Design review of a minibinder against a CopG family ribbon-helix-helix protein

A phenylalanine flanked by two aspartates is the most distinctive residue of this site, a hydrophobic ring in acidic surroundings. The target is a ribbon-helix-helix protein of the CopG family, and the binder is a three-helix minibinder of 86 residues. Every structure and every effect on binding described here is computed, not measured.

Target sequence: MQKQKEISELVSARLSPKELEEIEKLVEEGFYMNTADFVRMSVREKLESIKVISVRDVSKEKAKKEVIEYLRNNKRTYPSDIADALQLDFDIILDIIKELAKEGRIK

Starting design: MTPAEKALAKLADKQLAEMDKLILEARRQVYEATKTSPEAYRRAERKYKHLRMIKLIRERQLARGRATEEVLNVLFGEFIEVVEQN

Predicted starting complex, target first:
Amino acid sequence: MQKQKEISELVSARLSPKELEEIEKLVEEGFYMNTADFVRMSVREKLESIKVISVRDVSKEKAKKEVIEYLRNNKRTYPSDIADALQLDFDIILDIIKELAKEGRIK
Amino acid sequence: MTPAEKALAKLADKQLAEMDKLILEARRQVYEATKTSPEAYRRAERKYKHLRMIKLIRERQLARGRATEEVLNVLFGEFIEVVEQN
């Protein structure tokens, strides 16, 4: 188990009794290690979701170059992983994937 | 809103609720995998993140009116793999 780093910060928030009860049920049912685990994962997941929503406005030509470079380093991947990593609109990713498949470069 | 658009919205809401159940179960598998091996943990965590990303992307496409059948089929489909050429 990795020890906590000295540079981490403590942040606290007050939860309602109902919220805490629901979290404790999830811990008991084996979804999370403890209440702190739930909170840390929830914060990470919220920050990740904000990144997915914040897609970049880039040309398809530039996006295609970025996807090709991503695939050099990630030879087997889901299209959703490309969207997450590059913050690209899924419509553009779909077009690029179809082009690469037609060119015989992916399957 | 047309009746067809209302029906699609209801179907989309039902699909999202089902995704929540799958994500929660995948979360359970992540925690169980911490008791098994680092490899099992990485596999379970990747599946959990994958399901979460599918849900988030689908929600965005629905909100933009772009959740076409083709988009959803690719989004929920298999991984893609690079083809090596001589």

Binder helix 1 lies against the target loop around Phe31. Helix 2 runs from target Glu45 past Val52 toward Phe90, and helix 3 covers Phe90 and the region around target Pro79. Edits always refer to the binder, and the residues a binder side chain touches are always the target's. Each mutant is made from the running best, initially the starting design, and compared with it.

The first mutant combines R27S, H50Q and L56N. Binder Arg27 in helix 1 touches target Phe31 and Tyr32 and pairs with Asp37. In helix 2, His50 meets Tyr78 and Ser80, and Leu56 rests on Ser49 and Val52. Due to these edits, the predicted interaction is severely undermined. No reliable complex emerges, so contacts cannot explain the loss or assign it to one edit.

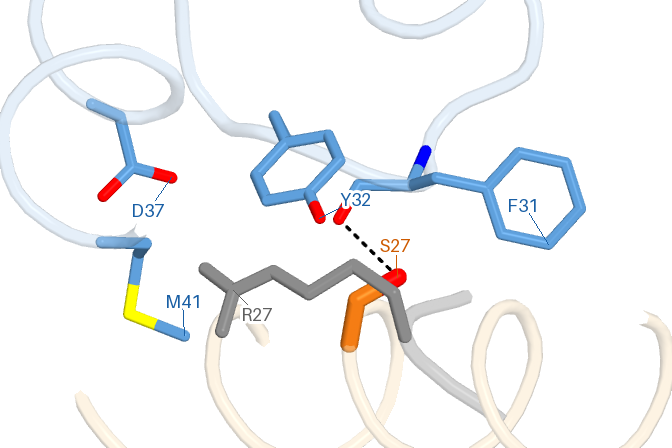
R27S beside target Phe31, Tyr32 and Asp37, with the old side chain gray, the new one orange and target residues blue. These views use one predicted model apiece and draw its polar contacts as dashes; some don't hold up in repeat predictions, and the text doesn't count them.

E78Q, I80Y and E84P alter helix 3. Binder Ile80 sits against target Thr77, Pro79 and Ile97, while Glu78 grazes Tyr78 and Pro79, and Glu84 grazes Lys75. The computed effect is strongly unfavorable for binding, and the binder's placement becomes uncertain. Tyrosine may be too bulky here, or proline may disturb the helix end.

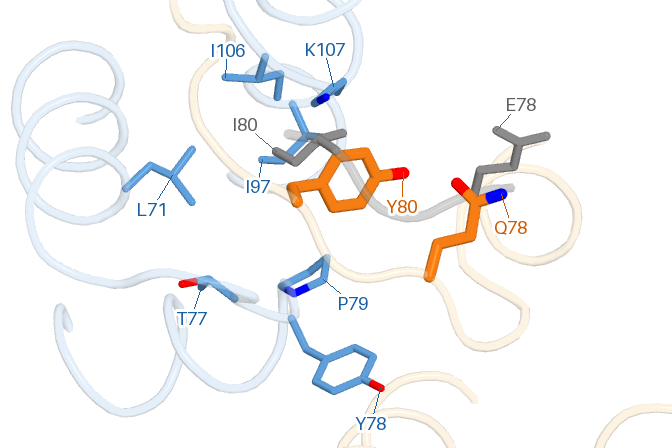
I80Y and E78Q near target Thr77, Tyr78, Pro79 and Ile97.

Y48H and H50Q change helix 2, where Tyr48 hydrogen-bonds to target Glu45 and His50 touches Tyr78 and bonds to Ser80. This mutant is predicted to be better able to bind, and it becomes the running best. His48 only brushes target Met41, and Gln50 keeps Tyr78 without the Ser80 bond. Binder Arg60 gains contact with Val52, but the contacts offer no clear reason for the improvement.

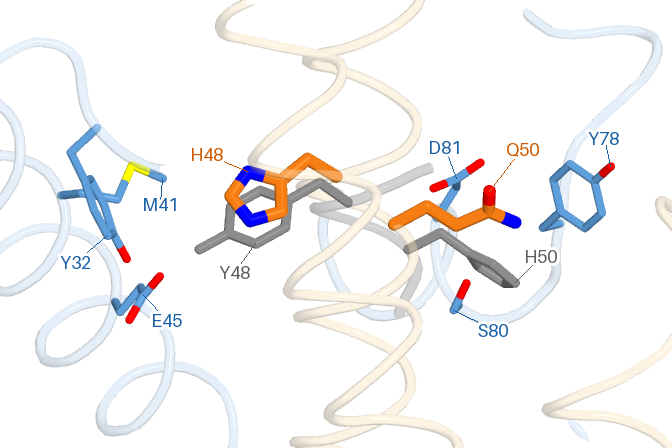
H50Q and Y48H with target Met41, Glu45, Tyr78 and Ser80.

R28M, R66Q and L75I span the interface. Binder Arg28 lies on target Phe31 and bonds to the Glu29 backbone, Arg66 in the loop before helix 3 pairs with Asp91, and Leu75 touches Phe90. With these edits, the modelled interaction is greatly weakened, and no dependable arrangement remains. Removing two positive charges opposite an acidic surface is one plausible cause.

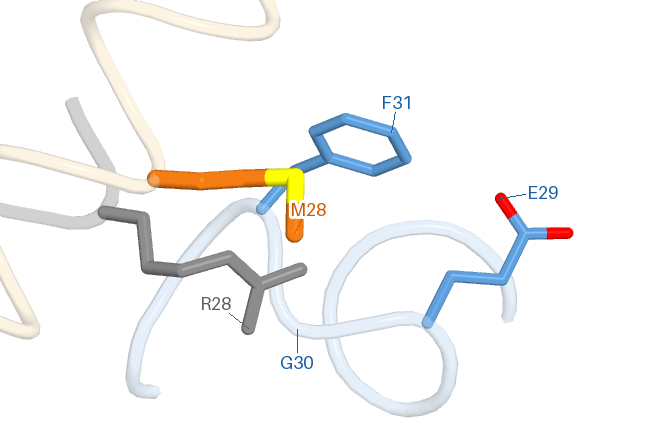
R28M beside target Glu29, Gly30 and Phe31.

R28G replaces the same arginine, joined by V71A and E84Q in helix 3, where Val71 touches target Phe90 and Glu84 now pairs with Lys75. The predicted effect on binding is very unfavorable. All three new residues make only glancing contact, and binder Arg60 loses a salt bridge to Asp89. Thinner cover over both target phenylalanines probably contributes, and glycine may also loosen helix 1.

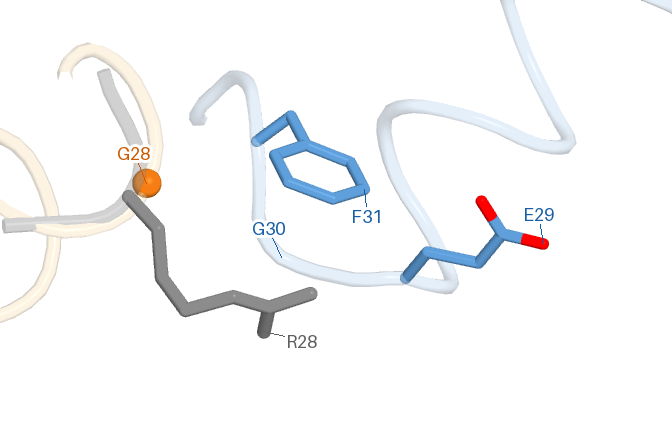
R28G beside target Glu29, Gly30 and Phe31.

M53V and I57T sit in the middle of helix 2, where Met53 touches target Val52 and Asp84, and Ile57 touches Ser80 and Phe90. The pair is expected to leave the binder less able to bind. Val53 retains only Asp84 and Thr57 only Phe90, suggesting that the smaller side chains fill this space less well.

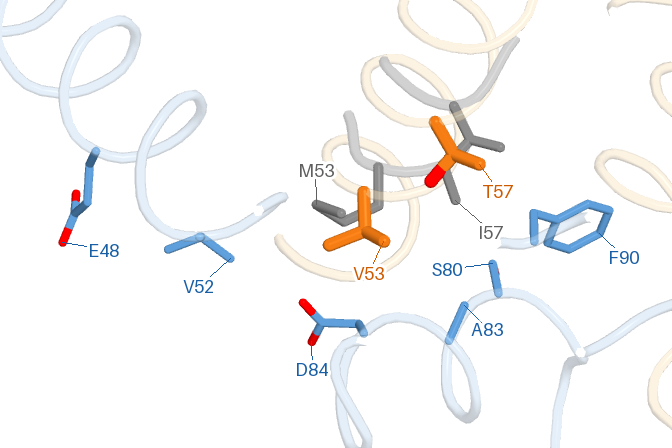
I57T and M53V among target Val52, Ser80, Asp84 and Phe90.

L24M, R52W and E81K place an edit in each helix. Binder Leu24 touches target Phe31, Arg52 lies on Glu45 and pairs with Glu48, and Glu81 meets Arg76 and Lys107. Due to the three together, the predicted interaction is reinforced, and all are carried into the new running best. Met24 keeps Phe31 and Trp52 keeps Glu45, while Lys81 merely skims Tyr78. Elsewhere, binder Gln50 trades Tyr78 for a hydrogen bond to Asp81, Met53 gains Ser80, and Ile57 gains Asp84. Better seating of helix 2 may outweigh the salt bridges lost at binder positions 49, 52 and 60, though no single edit can be credited.

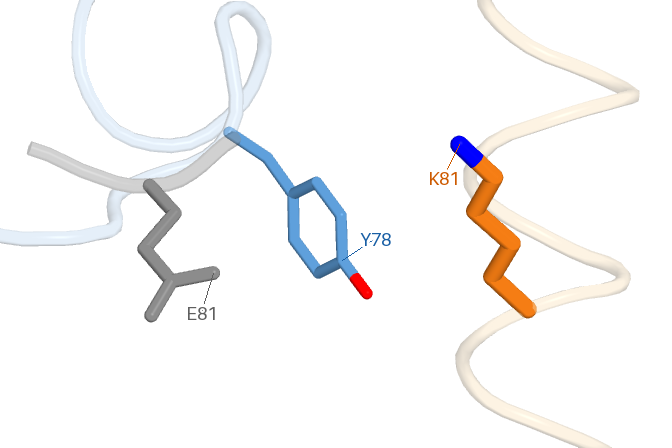
E81K near target Tyr78, with the old binder laid onto the new pose.

The next mutant carries R60L and L75F. Binder Arg60 lies along target Val52, Ile53 and Val55 and bonds to the backbones of Val52 and Leu88, while Leu75 touches Phe90. The computed effect is strongly unfavorable for binding, with no trustworthy complex. Leucine cannot supply arginine's side-chain hydrogen bonds, a likely cost, although the larger ring at 75 could also matter.

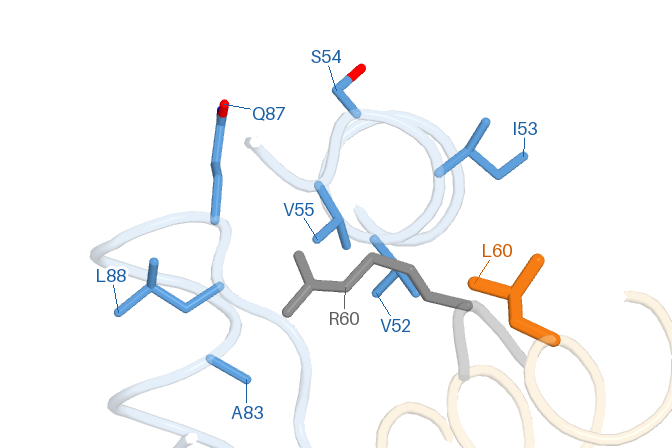
R60L among target Val52, Ile53, Val55 and Leu88.

R28Y and R66N accompany another L75F. Binder Arg28 rests on target Phe31, Arg66 forms salt bridges with Asp89 and Asp91, and Leu75 meets Phe90. This mutant is predicted to be far less able to bind. Tyr28 touches Gly30 and Phe31, and Phe75 still reaches Phe90, but Asn66 has no lasting partner and binder Ile57 loses Phe90. The missing charge pairing around that ring is a likely contributor.

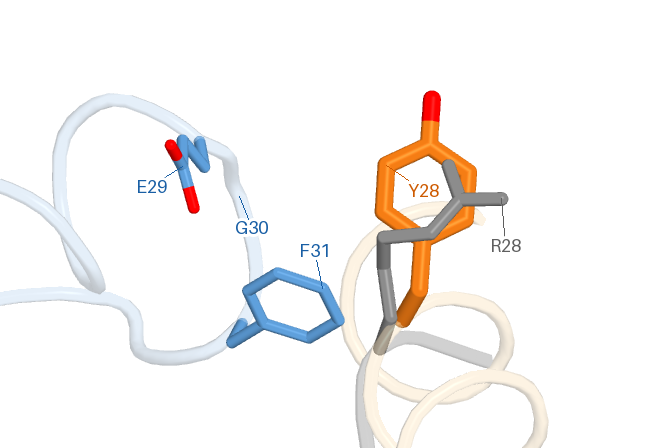
R28Y beside target Glu29, Gly30 and Phe31.

Q50Y, R64I and R66K all face aspartates. Binder Gln50 bonds to target Asp81, Arg64 touches Val55 and pairs with Asp89, and Arg66 bridges Asp89 and Asp91. Due to these edits, the modelled interaction is undermined. Tyr50 keeps the bond and adds Tyr78, and Lys66 preserves the salt bridges, but Ile64 hardly reaches Asp89 and binder Arg60 loses its Leu88 bond. The cost may lie in the charge lost at 64 or in lysine's more limited hydrogen bonding.

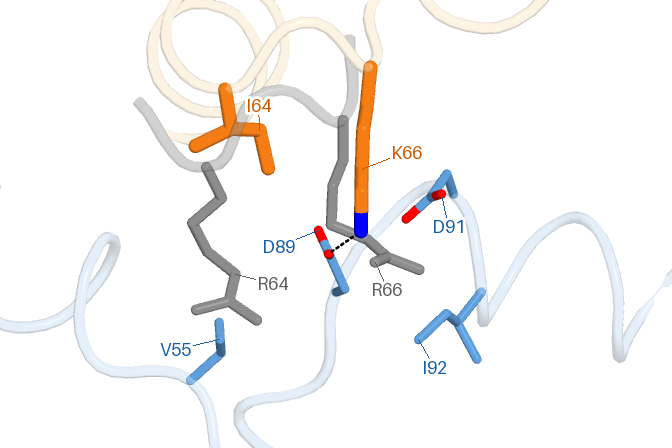
R66K and R64I with target Val55, Asp89 and Asp91.

R66E and E78N come next. Binder Arg66 pairs with target Asp89 and Asp91, while Glu78 now lies against Tyr78, Pro79 and Ser80, bonding to the serine's side chain and backbone. The predicted effect is very unfavorable for binding, and the binder finds no settled position. Glu66 would probably repel the aspartates, and asparagine may be too short to reach Ser80.

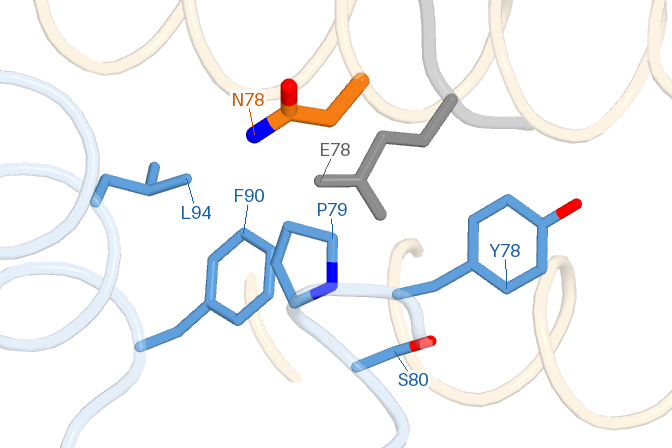
E78N near target Tyr78, Pro79 and Ser80.

R66E is then paired with E78T, replacing the same partners of the target's aspartates and Ser80. This mutant is also expected to be far less able to bind, and its placement is unresolved. The shared charge reversal could account for both results, but threonine also lacks glutamate's reach and charge, so the causes remain entangled.

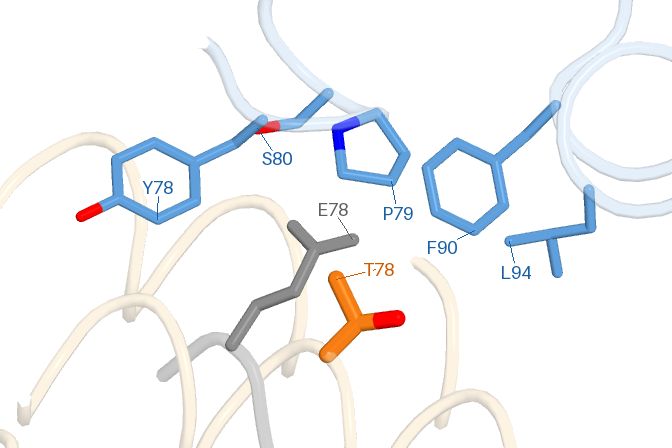
E78T near target Tyr78, Pro79 and Ser80.

W52Y and I54N alter helix 2, where Trp52 rests on target Glu45 and Ile54 only grazes Ser80. With this pair, the predicted interaction is severely undermined. There is no reliable complex to inspect, and the modest old contacts do not explain the loss. A polar residue at 54 might disturb the binder's own packing.

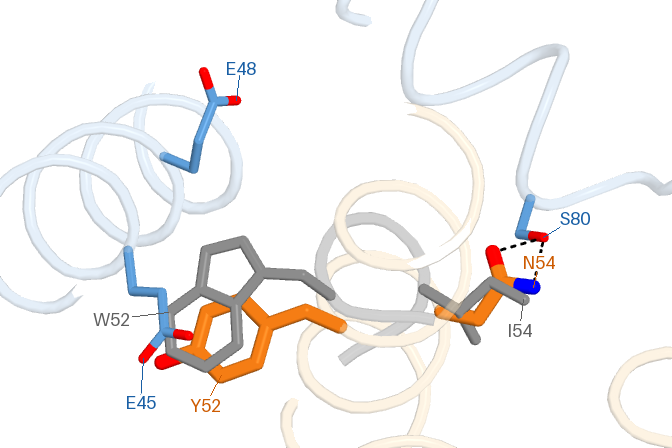
W52Y and I54N with target Glu45, Glu48 and Ser80.

Q50R and R64Y replace the glutamine bonded to target Asp81 and the arginine that meets Val55 and Asp89. The computed effect is roughly neutral for binding, so the running best stands. Arg50 pairs with Asp81, bonds to Ser80 and touches Tyr78, while Tyr64 makes no consistent contact and binder Arg60 picks up Asp89. Gains at one position may offset losses at the other.

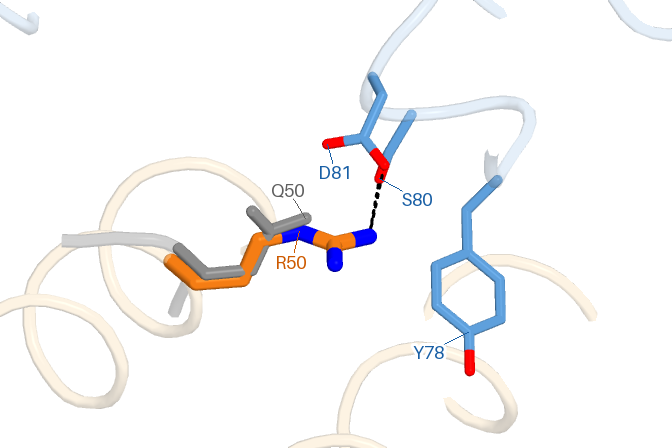
Q50R beside target Tyr78, Ser80 and Asp81.

M24A and E78Y change the methionine on target Phe31 and the glutamate bonded to Ser80. The mutant is predicted to be less able to bind. Ala24 still touches Phe31, and the binder's new tyrosine lies against target Tyr78 and Pro79 without bonding to Ser80. Ring contact may be a poor substitute for that hydrogen bonding, though the smaller residue at 24 could share the cost.

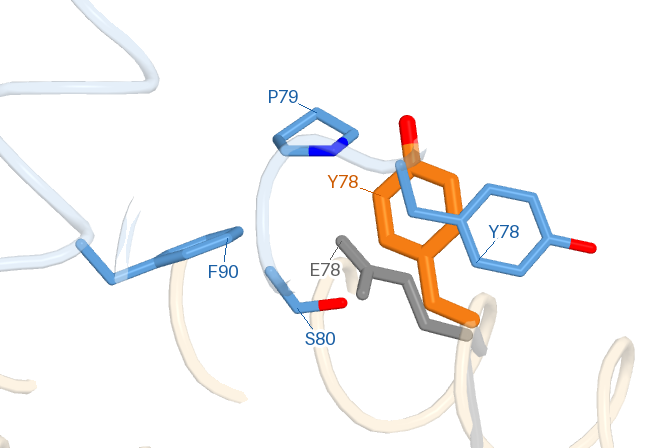
Binder edit E78Y near target Tyr78, Pro79 and Ser80.

M53A and R66L replace the methionine against target Ser80 and Asp84 and the arginine paired with Asp89 and Asp91. Due to these edits, the computed interaction is weakened. Ala53 falls out of contact, and Leu66 touches both aspartates but cannot pair with their charges. Lost packing and lost attraction are both plausible causes.

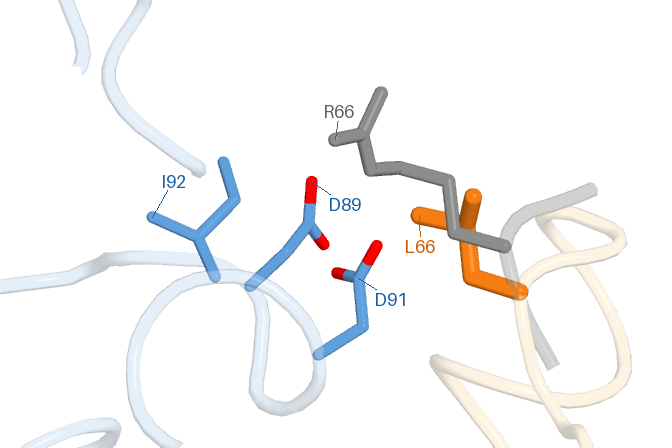
R66L beside target Asp89, Asp91 and Ile92.

I57T and R66G change the isoleucine spanning target Ser80, Asp84 and Phe90, along with the same loop arginine. The predicted effect is unfavorable for binding. Thr57 keeps only Phe90, Gly66 scarcely meets Asp91, and binder Met53 loses Ser80 and Asp84. Binder Gln61 gains a bond to the Asp91 backbone, apparently too little to compensate.

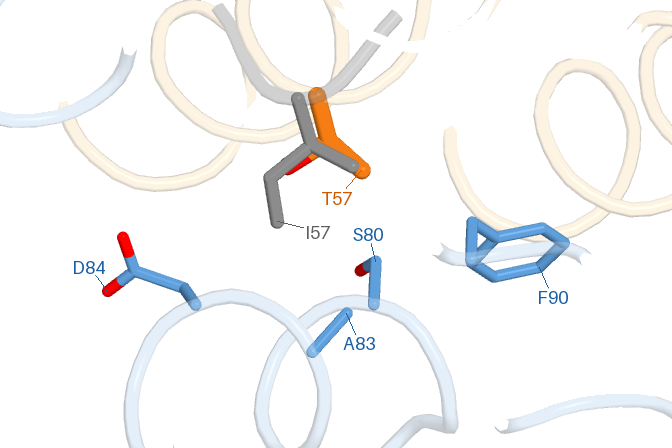
I57T among target Ser80, Ala83, Asp84 and Phe90.

E25K, L75K and E78S affect helices 1 and 3. Binder Glu25 brushes target Phe31, Leu75 rests on Phe90, and Glu78 bonds to Ser80. The mutant is expected to be far less able to bind, and no credible bound arrangement appears. Burying lysine beside Phe90 would probably be costly, and serine may not span the distance to Ser80.

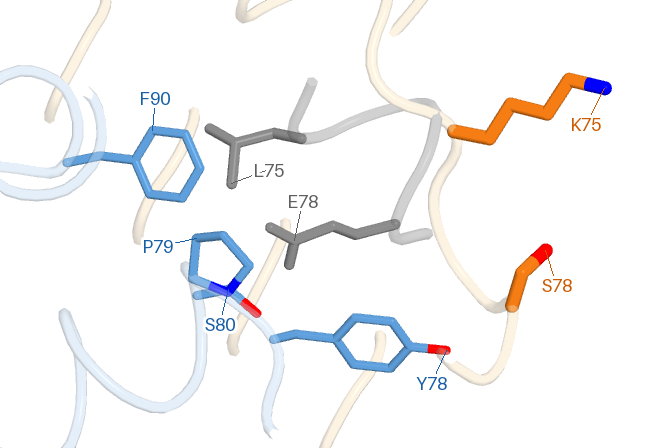
E78S and L75K near target Tyr78, Ser80 and Phe90, with the mutant laid onto the earlier design's pose.

R27S, W52R and L56N alter helices 1 and 2. Binder Arg27 touches target Tyr32 and Met41 and pairs with Asp37, Trp52 lies on Glu45, and Leu56 meets Glu48, Ser49 and Val52. Due to these edits, the predicted interaction is reinforced, making this the running best. Ser27 bonds to the Phe31 backbone, Asn56 keeps Val52, and Arg52 regains the Glu48 salt bridge despite the nearby positive charge of target Arg44. Binder Tyr31 and His48 now reach Tyr32 and Met41 respectively, perhaps using room vacated by Arg27. R27S and L56N were also in the poorly performing first mutant, so their effect seems to depend on the surrounding sequence.

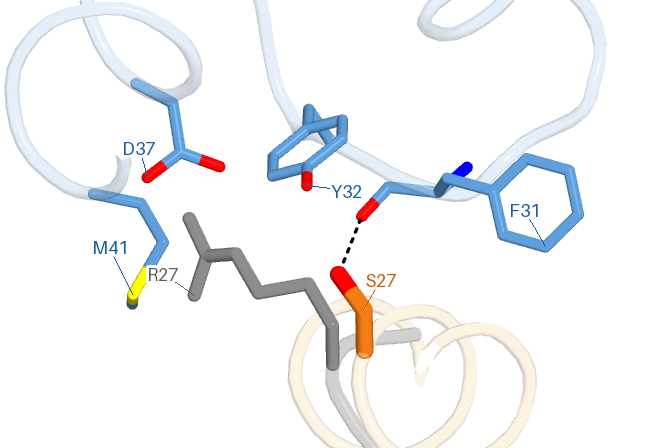
R27S beside target Phe31, Tyr32, Asp37 and Met41.

This last mutant is the best overall, with a confidently modelled interface and far better predicted binding than the start. It carries L24M, R27S, Y48H, H50Q, L56N and E81K, with position 52 back at its original arginine.

Final design: MTPAEKALAKLADKQLAEMDKLIMEASRQVYEATKTSPEAYRRAERKHKQLRMIKNIRERQLARGRATEEVLNVLFGEFIKVVEQN

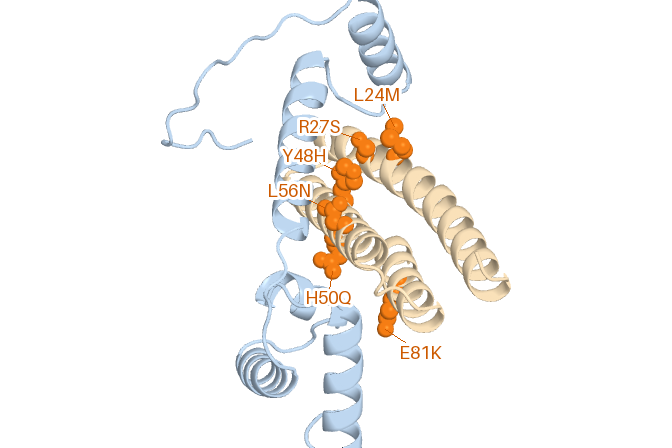
The whole final complex, with the target pale blue, the binder pale orange and side chains that differ from the start as orange spheres.

The predictions favor a binder that covers target Phe90 with aliphatic side chains, here Ile57, Val71, Val74 and Leu75, and meets the flanking Asp89 and Asp91 with positive charge from Arg64 and Arg66. They also favor long side chains nearby: Arg60 to reach the target backbone, Met53 to fill the space by Ser80 and Asp84, and Glu78 to accept hydrogen bonds from Ser80. Binder position 50 suits a hydrogen-bond donor for Asp81. At the other end, binder Met24, Arg28 and Tyr31 cover the target's Phe31 loop, and small polar residues at 27 and 56 are favored alongside Arg52 in the final sequence.

The predictions disfavor mutants that remove or reverse the charge at binder position 66, shrink 53 or 57, or replace Arg28, Arg60, Leu75 or Glu78. Because every mutant combines edits, these preferences are inferences about individual positions. The most consistent pattern is hydrophobic cover on the target's Phe90, with complementary charges and hydrogen bonds around it.